User: The target is the phosphocarrier protein HPr from Arthrobacter: MYTRKATIAASVGLHARPAAVFVRAVNKTGLPITLAKAGLAPVDGRSLLEVMSADFACGCEVEIAVAAGSHDDSHVRRAIDQLAQLLLTDLTDPA
The starting design is an antibody Fv: VH: QVQLVETGGGLVQPGGSLRLSCEASEITISDYQMTWVRQAPGKGLEWVSLIGTGGQKFLSDSLKGRFTVSRDNSKNTMNLEMNSLRAGDTAVYYCARIMRTLFFAMDVWGQGTTVTVSS VL: AIQLTQSPSSLSASVGDRVTITCQATHDVFFGLNWYQQKPGKAPKLLIYDTDKLQTGVPSRFSGSGFGTTFTFTISSLQPEDIATYFCHQGLPSSSIFGPGTKVEIK

Computed backbone of the complex, before any changes:
């Protein structure tokens, strides 16, 4: 099972617009992406409510994976790698 | 009107160094991800480097160890330090602003500054 | 890392013609596929971002489409001012890359 860790760069964390932007990116992959803090149960990365409720703060390390029993091929790995690169950025527009 | 102006280009011998600067007007440069892109004579566009809003630095793998990107917020400039220059580094160097989207599109470009590395 | 190719490398068409350029990626592009126009002696100009979204001020004759590894750029009715080289671009922060470009000329 392929997983990738990334540190949240968005200053407000995965809340409000950054969360919505990231969840939209997850849904563009068409994959059942999960997000987890270390040692905690994963949440559904396709669900804005679950992502915001998990409270992924700025500087938090998150593990990105695909739900158990899903595909584990180069397509999945590349989707996860691209999502991880997005987390290295501030996912908000300037006011 | 938002404008980007590159300076610092010129003629340099192989092995030499140059520092390019990109000055922004009508925006605060630290609010945006900023990037350098180069174009050799008669060739296509080649991404060089990017600096994120939080100061995260990204550099093309082929240029690691020779080029460094930085930002000076007090002067509202992005800089590119180029060392150990080679003939293959001869190009027009553009700075560009990254649009705030998932797609990292470059929506504002400078006019470019020319670097010539002459053997 | 993703590599991009473009076809054709150049084309010549008449005013009013429909022009189509294809960008092919070695791996799926989920984010950051964009299109730029560059006229001789000028800086590139963003035309299309996020596959199919038109940048402000860009004429509606320009469009984009695609998903996965294959993306297309279309000029519905070529105008004299569209003589340029067109580049596709994948912009991910640590792996940004451009296609080799397609030169468009008028017959």
How does it sit?

Advisor: Every structure and binding effect here is a computed prediction, with no experiment behind it. Numbering runs sequentially along each chain.

Light-chain Phe30 and Phe31 lie against target helices, around Ala25, Thr29 and His75 to Leu86. Light-chain Asp50 forms a salt bridge with target Lys28, while heavy-chain loops reach target Val21, Leu88 and Thr89.

User: Light-chain His27 hydrogen-bonds to target Arg78, and Phe30 rests on target Thr29, His75, Ala79 and Gln82. Do aspartate in place of His27 and serine in place of Phe30 do anything to binding?

Advisor: Yes, they are predicted to weaken it greatly, and no reliable pose emerges. Losing the phenyl ring may strip away hydrophobic contact, though either mutation could be responsible.

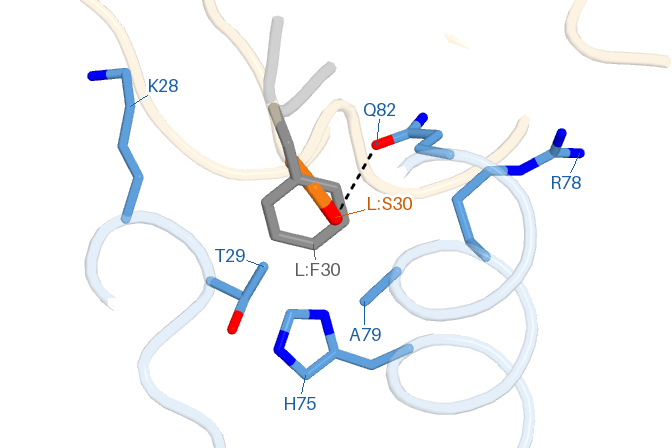
Serine in place of light-chain Phe30 near target Thr29, His75 and Gln82, with the old side chain gray, the new one orange and target residues blue. Only one of the repeated predictions is pictured each time, with dashes for its possible hydrogen bonds; the text counts only contacts that most of the models share.

User: Heavy-chain Gln33 grazes target Thr89, and light-chain Ser94 hydrogen-bonds to target Gln85. Would a mutant with histidine in place of Gln33 and alanine in place of Ser94 be a stronger or weaker candidate?

Advisor: Stronger, by prediction, so it becomes the best design so far. His33 lies against target Thr89, Asp90 and Thr92 and hydrogen-bonds to the Asp90 backbone. Ala94 keeps only a backbone bond to Gln85. The polar ring plausibly suits that loop, but its effect isn't isolated.

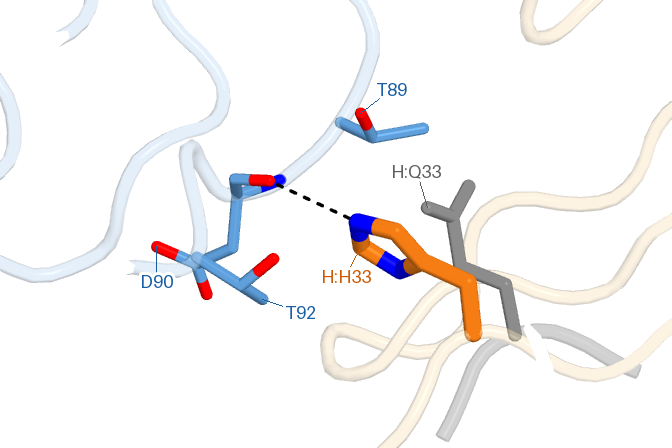
Histidine in place of heavy-chain Gln33, with target Thr89, Asp90 and Thr92.

User: Light-chain Phe31 contacts target Lys28, Gln82, Leu83 and Leu86. Should I expect valine in place of Phe31 to leave binding intact?

Advisor: No, expect a large change for the worse. Valine reaches only Leu86, and is probably too short to bridge the helices.

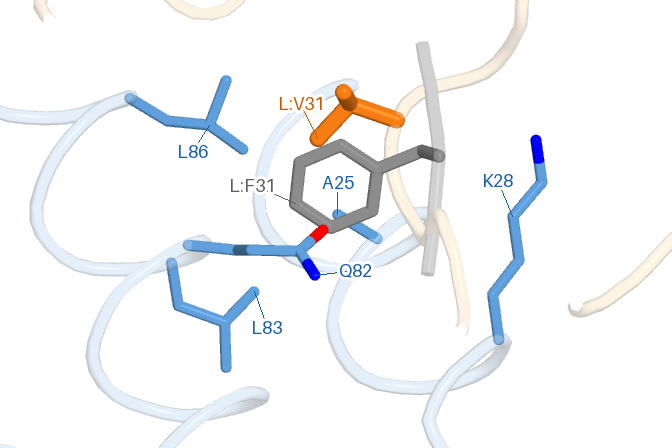
Valine in place of light-chain Phe31, with target Lys28, Gln82, Leu83 and Leu86.

User: Light-chain Ala94 holds target Gln85 through its backbone. Does asparagine in place of Ala94 disrupt association?

Advisor: No, it is predicted to promote association, and this mutant is now the best design so far. Asparagine hydrogen-bonds to Gln85 and reaches target Leu88. That combination apparently outweighs light-chain Ser95 losing its bonds to Gln85.

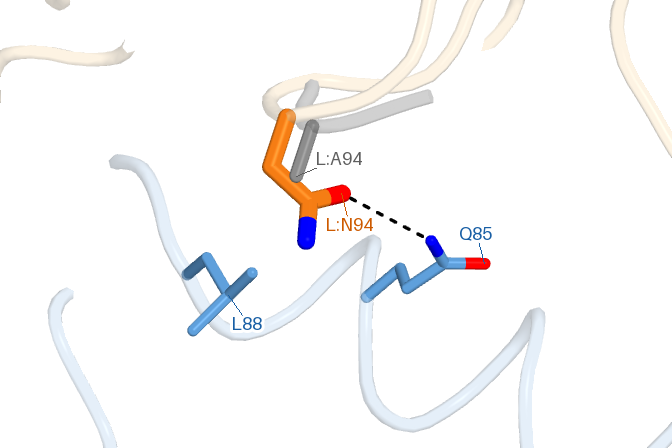
Asparagine in place of light-chain Ala94, with target Gln85 and Leu88.

User: Heavy-chain Phe104 only brushes target Leu86 and Thr89. Would histidine in place of Phe104 be preferred for engaging the target?

Advisor: No, neither version is predicted to bind better, so Phe104 stays. Histidine just skims Thr89, suggesting that neither ring contributes much directly.

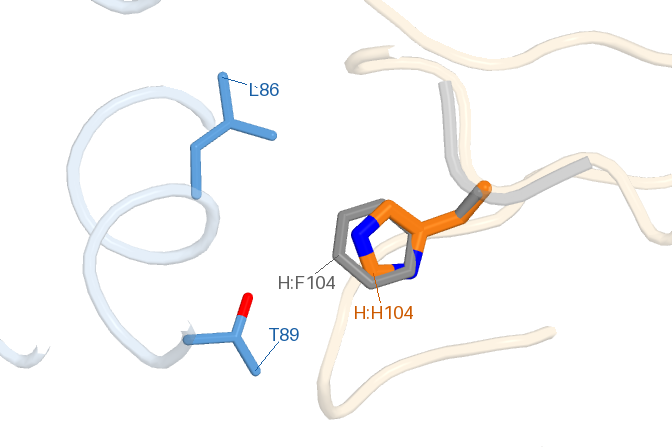
Histidine in place of heavy-chain Phe104, with target Leu86 and Thr89.

User: Heavy-chain Arg100 touches target Thr92 and bonds to the Asp93 backbone, while Thr101 grazes Thr92. With histidine in place of Arg100 and glycine in place of Thr101, would the complex be more or less stable?

Advisor: About equally stable in the model, so neither is kept. His100 retains Thr92 but loses the Asp93 bond, while the Gly101 backbone hydrogen-bonds to Thr92. Loss and gain may cancel.

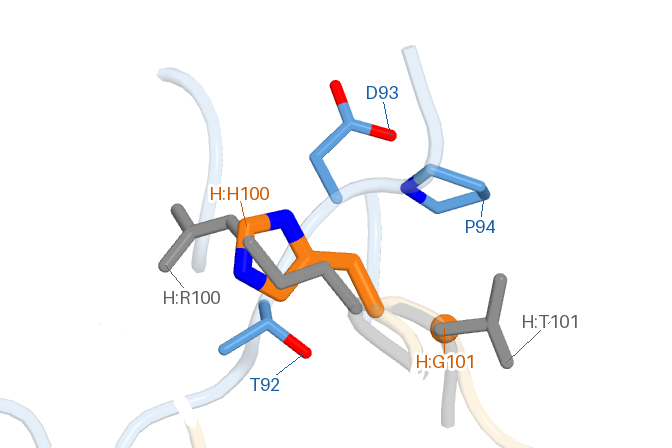
Histidine and glycine in place of heavy-chain Arg100 and Thr101, with target Thr92, Asp93 and Pro94.

User: Heavy-chain Leu102 sits on target Val21 and Ala25, and light-chain Phe31 now spans Ala25, Lys28, Thr29, Gln82, Leu83 and Leu86. Do phenylalanine in place of Leu102 and leucine in place of Phe31 affect binding?

Advisor: Yes, the pair is predicted to weaken it. Phe102 adds target Arg24, Lys28 and Leu86, but Leu31 gives up Lys28, Thr29 and Leu83. A ring at 102 may not compensate for one lost at 31, though the effects aren't separated.

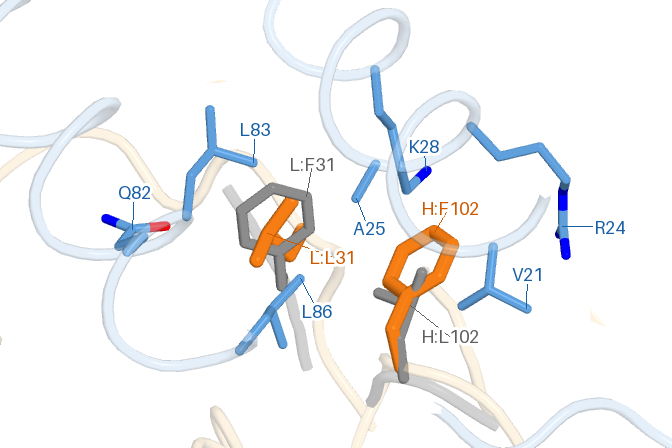
Leucine in place of light-chain Phe31 and phenylalanine in place of heavy-chain Leu102, with target Val21, Ala25, Lys28 and Leu86.

User: Light-chain Asp50 pairs with target Lys28, and Asn94 contacts target Gln85 and Leu88. Would histidine in place of Asp50 and arginine in place of Asn94 make a stronger or weaker candidate?

Advisor: A much weaker one, the prediction says. Arg94 still reaches Gln85 and Leu88, but His50 hardly meets Lys28. The lost salt bridge is a likely cause, although arginine may share the blame.

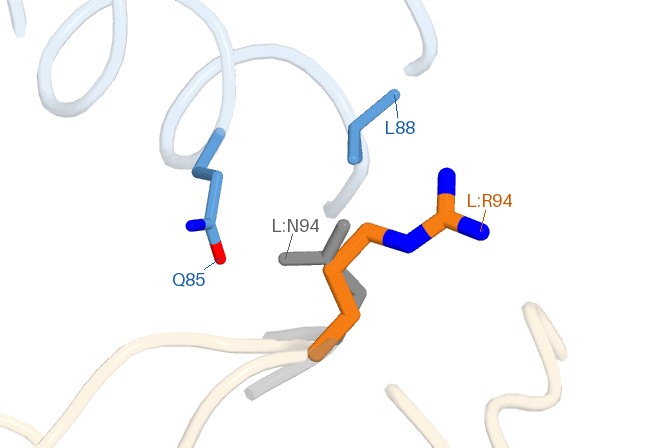
Arginine in place of light-chain Asn94, with target Gln85 and Leu88.

User: Heavy-chain His33 contacts target Thr89, Asp90 and Thr92, and Arg100 contacts Thr92 and Asp93. Would tryptophan in place of His33 and leucine in place of Arg100 leave binding intact or change it?

Advisor: The expected change is for the worse. Leu100 touches Thr89 and Thr92 and bonds to Asp93 through its backbone, but Trp33 keeps only Thr89. Heavy-chain Leu102 also leaves target Val21 and Ala25. Perhaps the bulkier ring fits this polar loop poorly, but either mutation could matter.

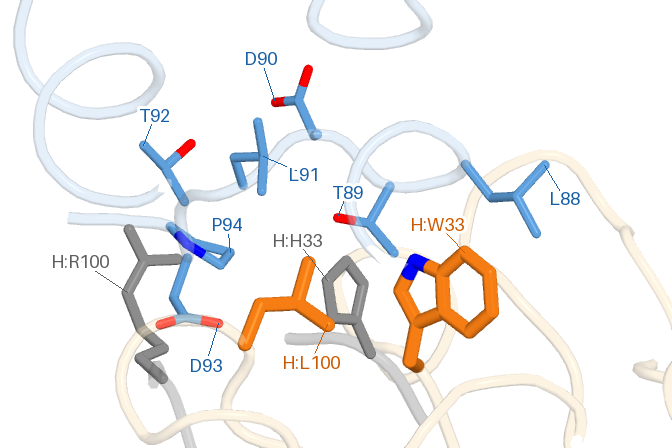
Leucine and tryptophan in place of heavy-chain Arg100 and His33, with the target stretch from Leu88 to Pro94.

User: Heavy-chain Gln56 skims target Ala9 and Leu88 to Asp90, and light-chain Leu92 leans on target Gln85. Do valine in place of Gln56 and histidine in place of Leu92 disrupt association?

Advisor: Yes, severely, according to the prediction. With no dependable pose, there are no contacts to show which mutation is at fault.

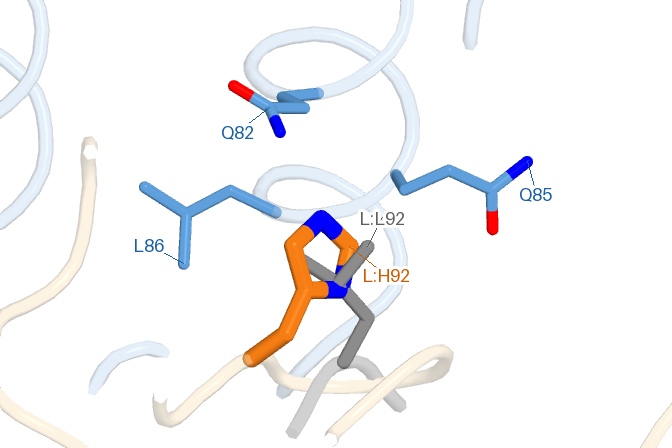
Histidine in place of light-chain Leu92, with target Gln82, Gln85 and Leu86.

User: Light-chain Phe30 covers target Thr29, His75, Arg78, Ala79 and Gln82, while Leu92 meets Gln85. Would a mutant with tyrosine in place of Phe30 and lysine in place of Leu92 be preferred?

Advisor: No, the best design so far is predicted to bind far better, and the mutant's placement is uncertain. Both mutations add polarity where hydrophobic side chains sat, which might make burial costly.

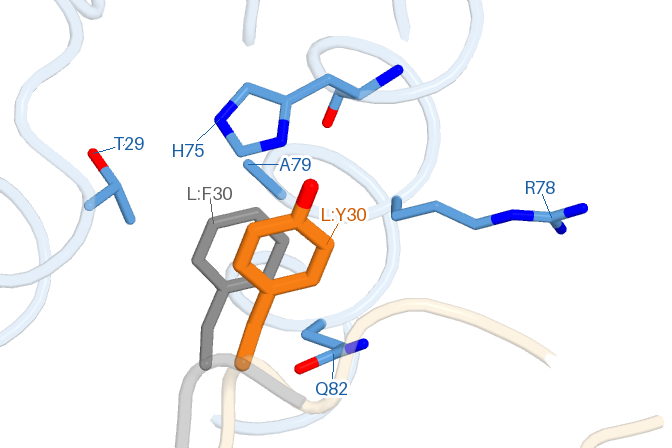
Tyrosine in place of light-chain Phe30, laid onto the earlier design's pose, with target Thr29, His75, Ala79 and Gln82.

User: With only glutamine in place of light-chain Phe30, on that same patch, would the complex be more or less stable?

Advisor: Far less stable in the model, again without a trustworthy pose. This mutant isolates position 30, and suggests that a flexible amide cannot replace the flat hydrophobic ring.

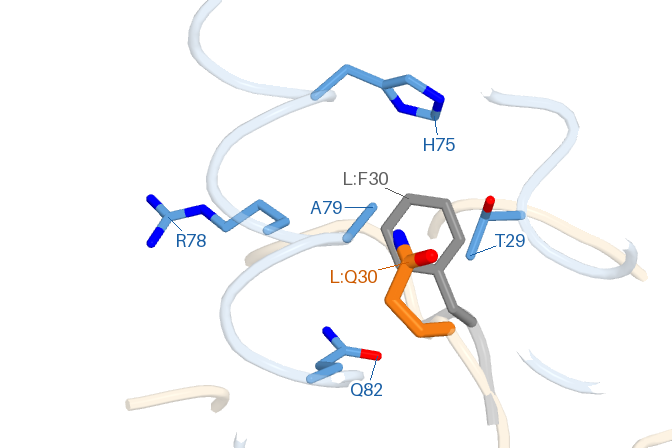
Glutamine in place of light-chain Phe30, laid onto the earlier design's pose, with target Thr29, His75, Ala79 and Gln82.

User: Heavy-chain Arg100 contacts target Thr92 and Asp93, and Phe104 brushes Leu86 and Thr89. Does histidine in place of both do anything to binding?

Advisor: Yes, it is predicted to strengthen it, making this the best design so far. His100 barely reaches Asp93, and His104 barely reaches Thr89. However, heavy-chain Tyr32 gains target Pro94, His33 a hydrogen bond to Thr89, and Thr101 contact with Leu91, although some other contacts go. Both histidines appeared earlier in neutral mutants, so the benefit may come from neighbors settling differently around the pair.

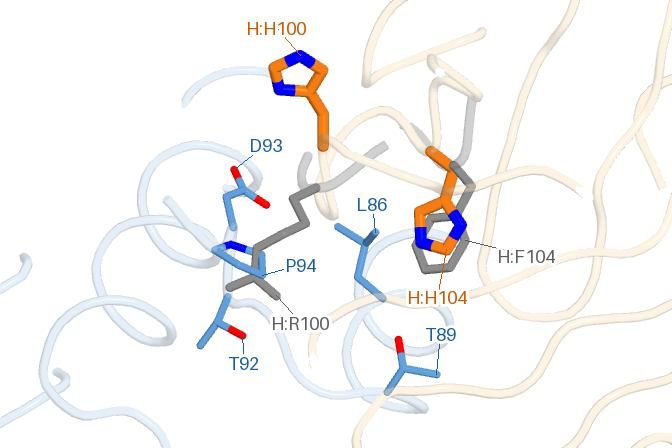
Histidines in place of heavy-chain Arg100 and Phe104, with target Leu86, Thr89, Thr92 and Asp93.

User: Heavy-chain Thr101 now rests on target Leu91 and Thr92 and hydrogen-bonds to Asp93. Would glycine in place of Thr101 make a stronger or weaker candidate?

Advisor: Neither; it is computed to be about equivalent, so threonine stays. Glycine's backbone bonds to Thr92, and heavy-chain Thr53 gains a bond to target Asp90, perhaps offsetting the lost side chain.

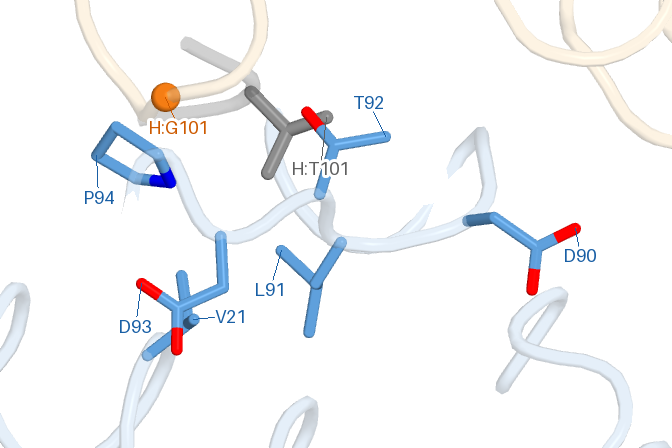
Glycine in place of heavy-chain Thr101, with target Asp90, Leu91, Thr92 and Asp93.

User: Heavy-chain Leu50 grazes target Thr89, and light-chain Phe31 contacts Ala25, Lys28, Gln82, Leu83 and Leu86. Should I expect tyrosine in place of both to change binding?

Advisor: Yes, expect it to be much worse. Tyr50 settles against Thr89, while heavy-chain His33 loses Thr89 and its bond to Asp90. Tyr31 loses Gln82 and Leu83. Crowding at 50 or an ill-suited hydroxyl at 31 could each explain it.

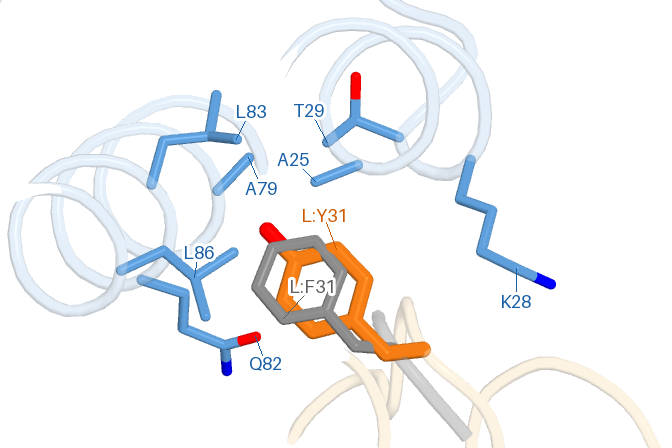
Tyrosine in place of light-chain Phe31, with target Ala25, Lys28, Gln82, Leu83 and Leu86.

User: Which design comes out best overall?

Advisor: The one with heavy-chain His33, His100 and His104 and light-chain Asn94. Its modelled interface is confident, and it is predicted to bind far better than the starting design: VH: QVQLVETGGGLVQPGGSLRLSCEASEITISDYHMTWVRQAPGKGLEWVSLIGTGGQKFLSDSLKGRFTVSRDNSKNTMNLEMNSLRAGDTAVYYCARIMHTLFHAMDVWGQGTTVTVSS VL: AIQLTQSPSSLSASVGDRVTITCQATHDVFFGLNWYQQKPGKAPKLLIYDTDKLQTGVPSRFSGSGFGTTFTFTISSLQPEDIATYFCHQGLPNSSIFGPGTKVEIK

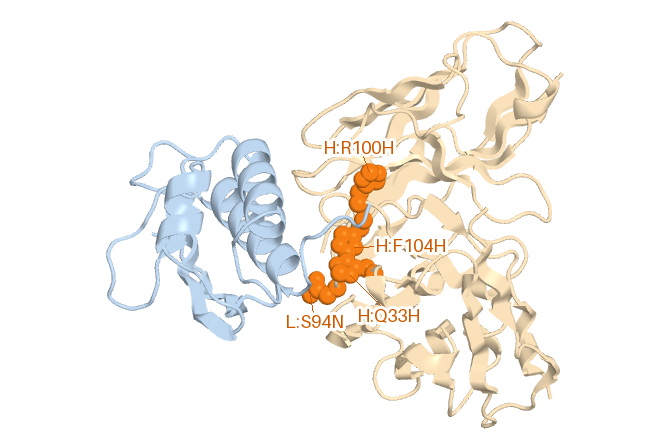
The final complex, with the target pale blue, the binder pale orange and side chains that differ from the start as orange spheres.

User: What does this target want from a binder?

Advisor: The predictions favor phenylalanines at light-chain 30 and 31, covering the helical surface around target Thr29, Ala79, Leu83 and Leu86. Every mutant that replaces either fares worse. They also favor a small amide at light-chain 94, beside target Gln85 and Leu88.

Paired mutations suggest, less firmly, keeping an acid at light-chain 50 for target Lys28, leucine at light-chain 92, and a compact hydrogen-bonding ring at heavy-chain 33 for target Thr89 and Asp90. Heavy-chain 100, 101 and 104 are more tolerant, with histidines at 100 and 104 favored together.

The predictions argue against shrinking the two phenylalanines or making them polar, and more tentatively against breaking the salt bridge or adding bulky rings beside target Thr89.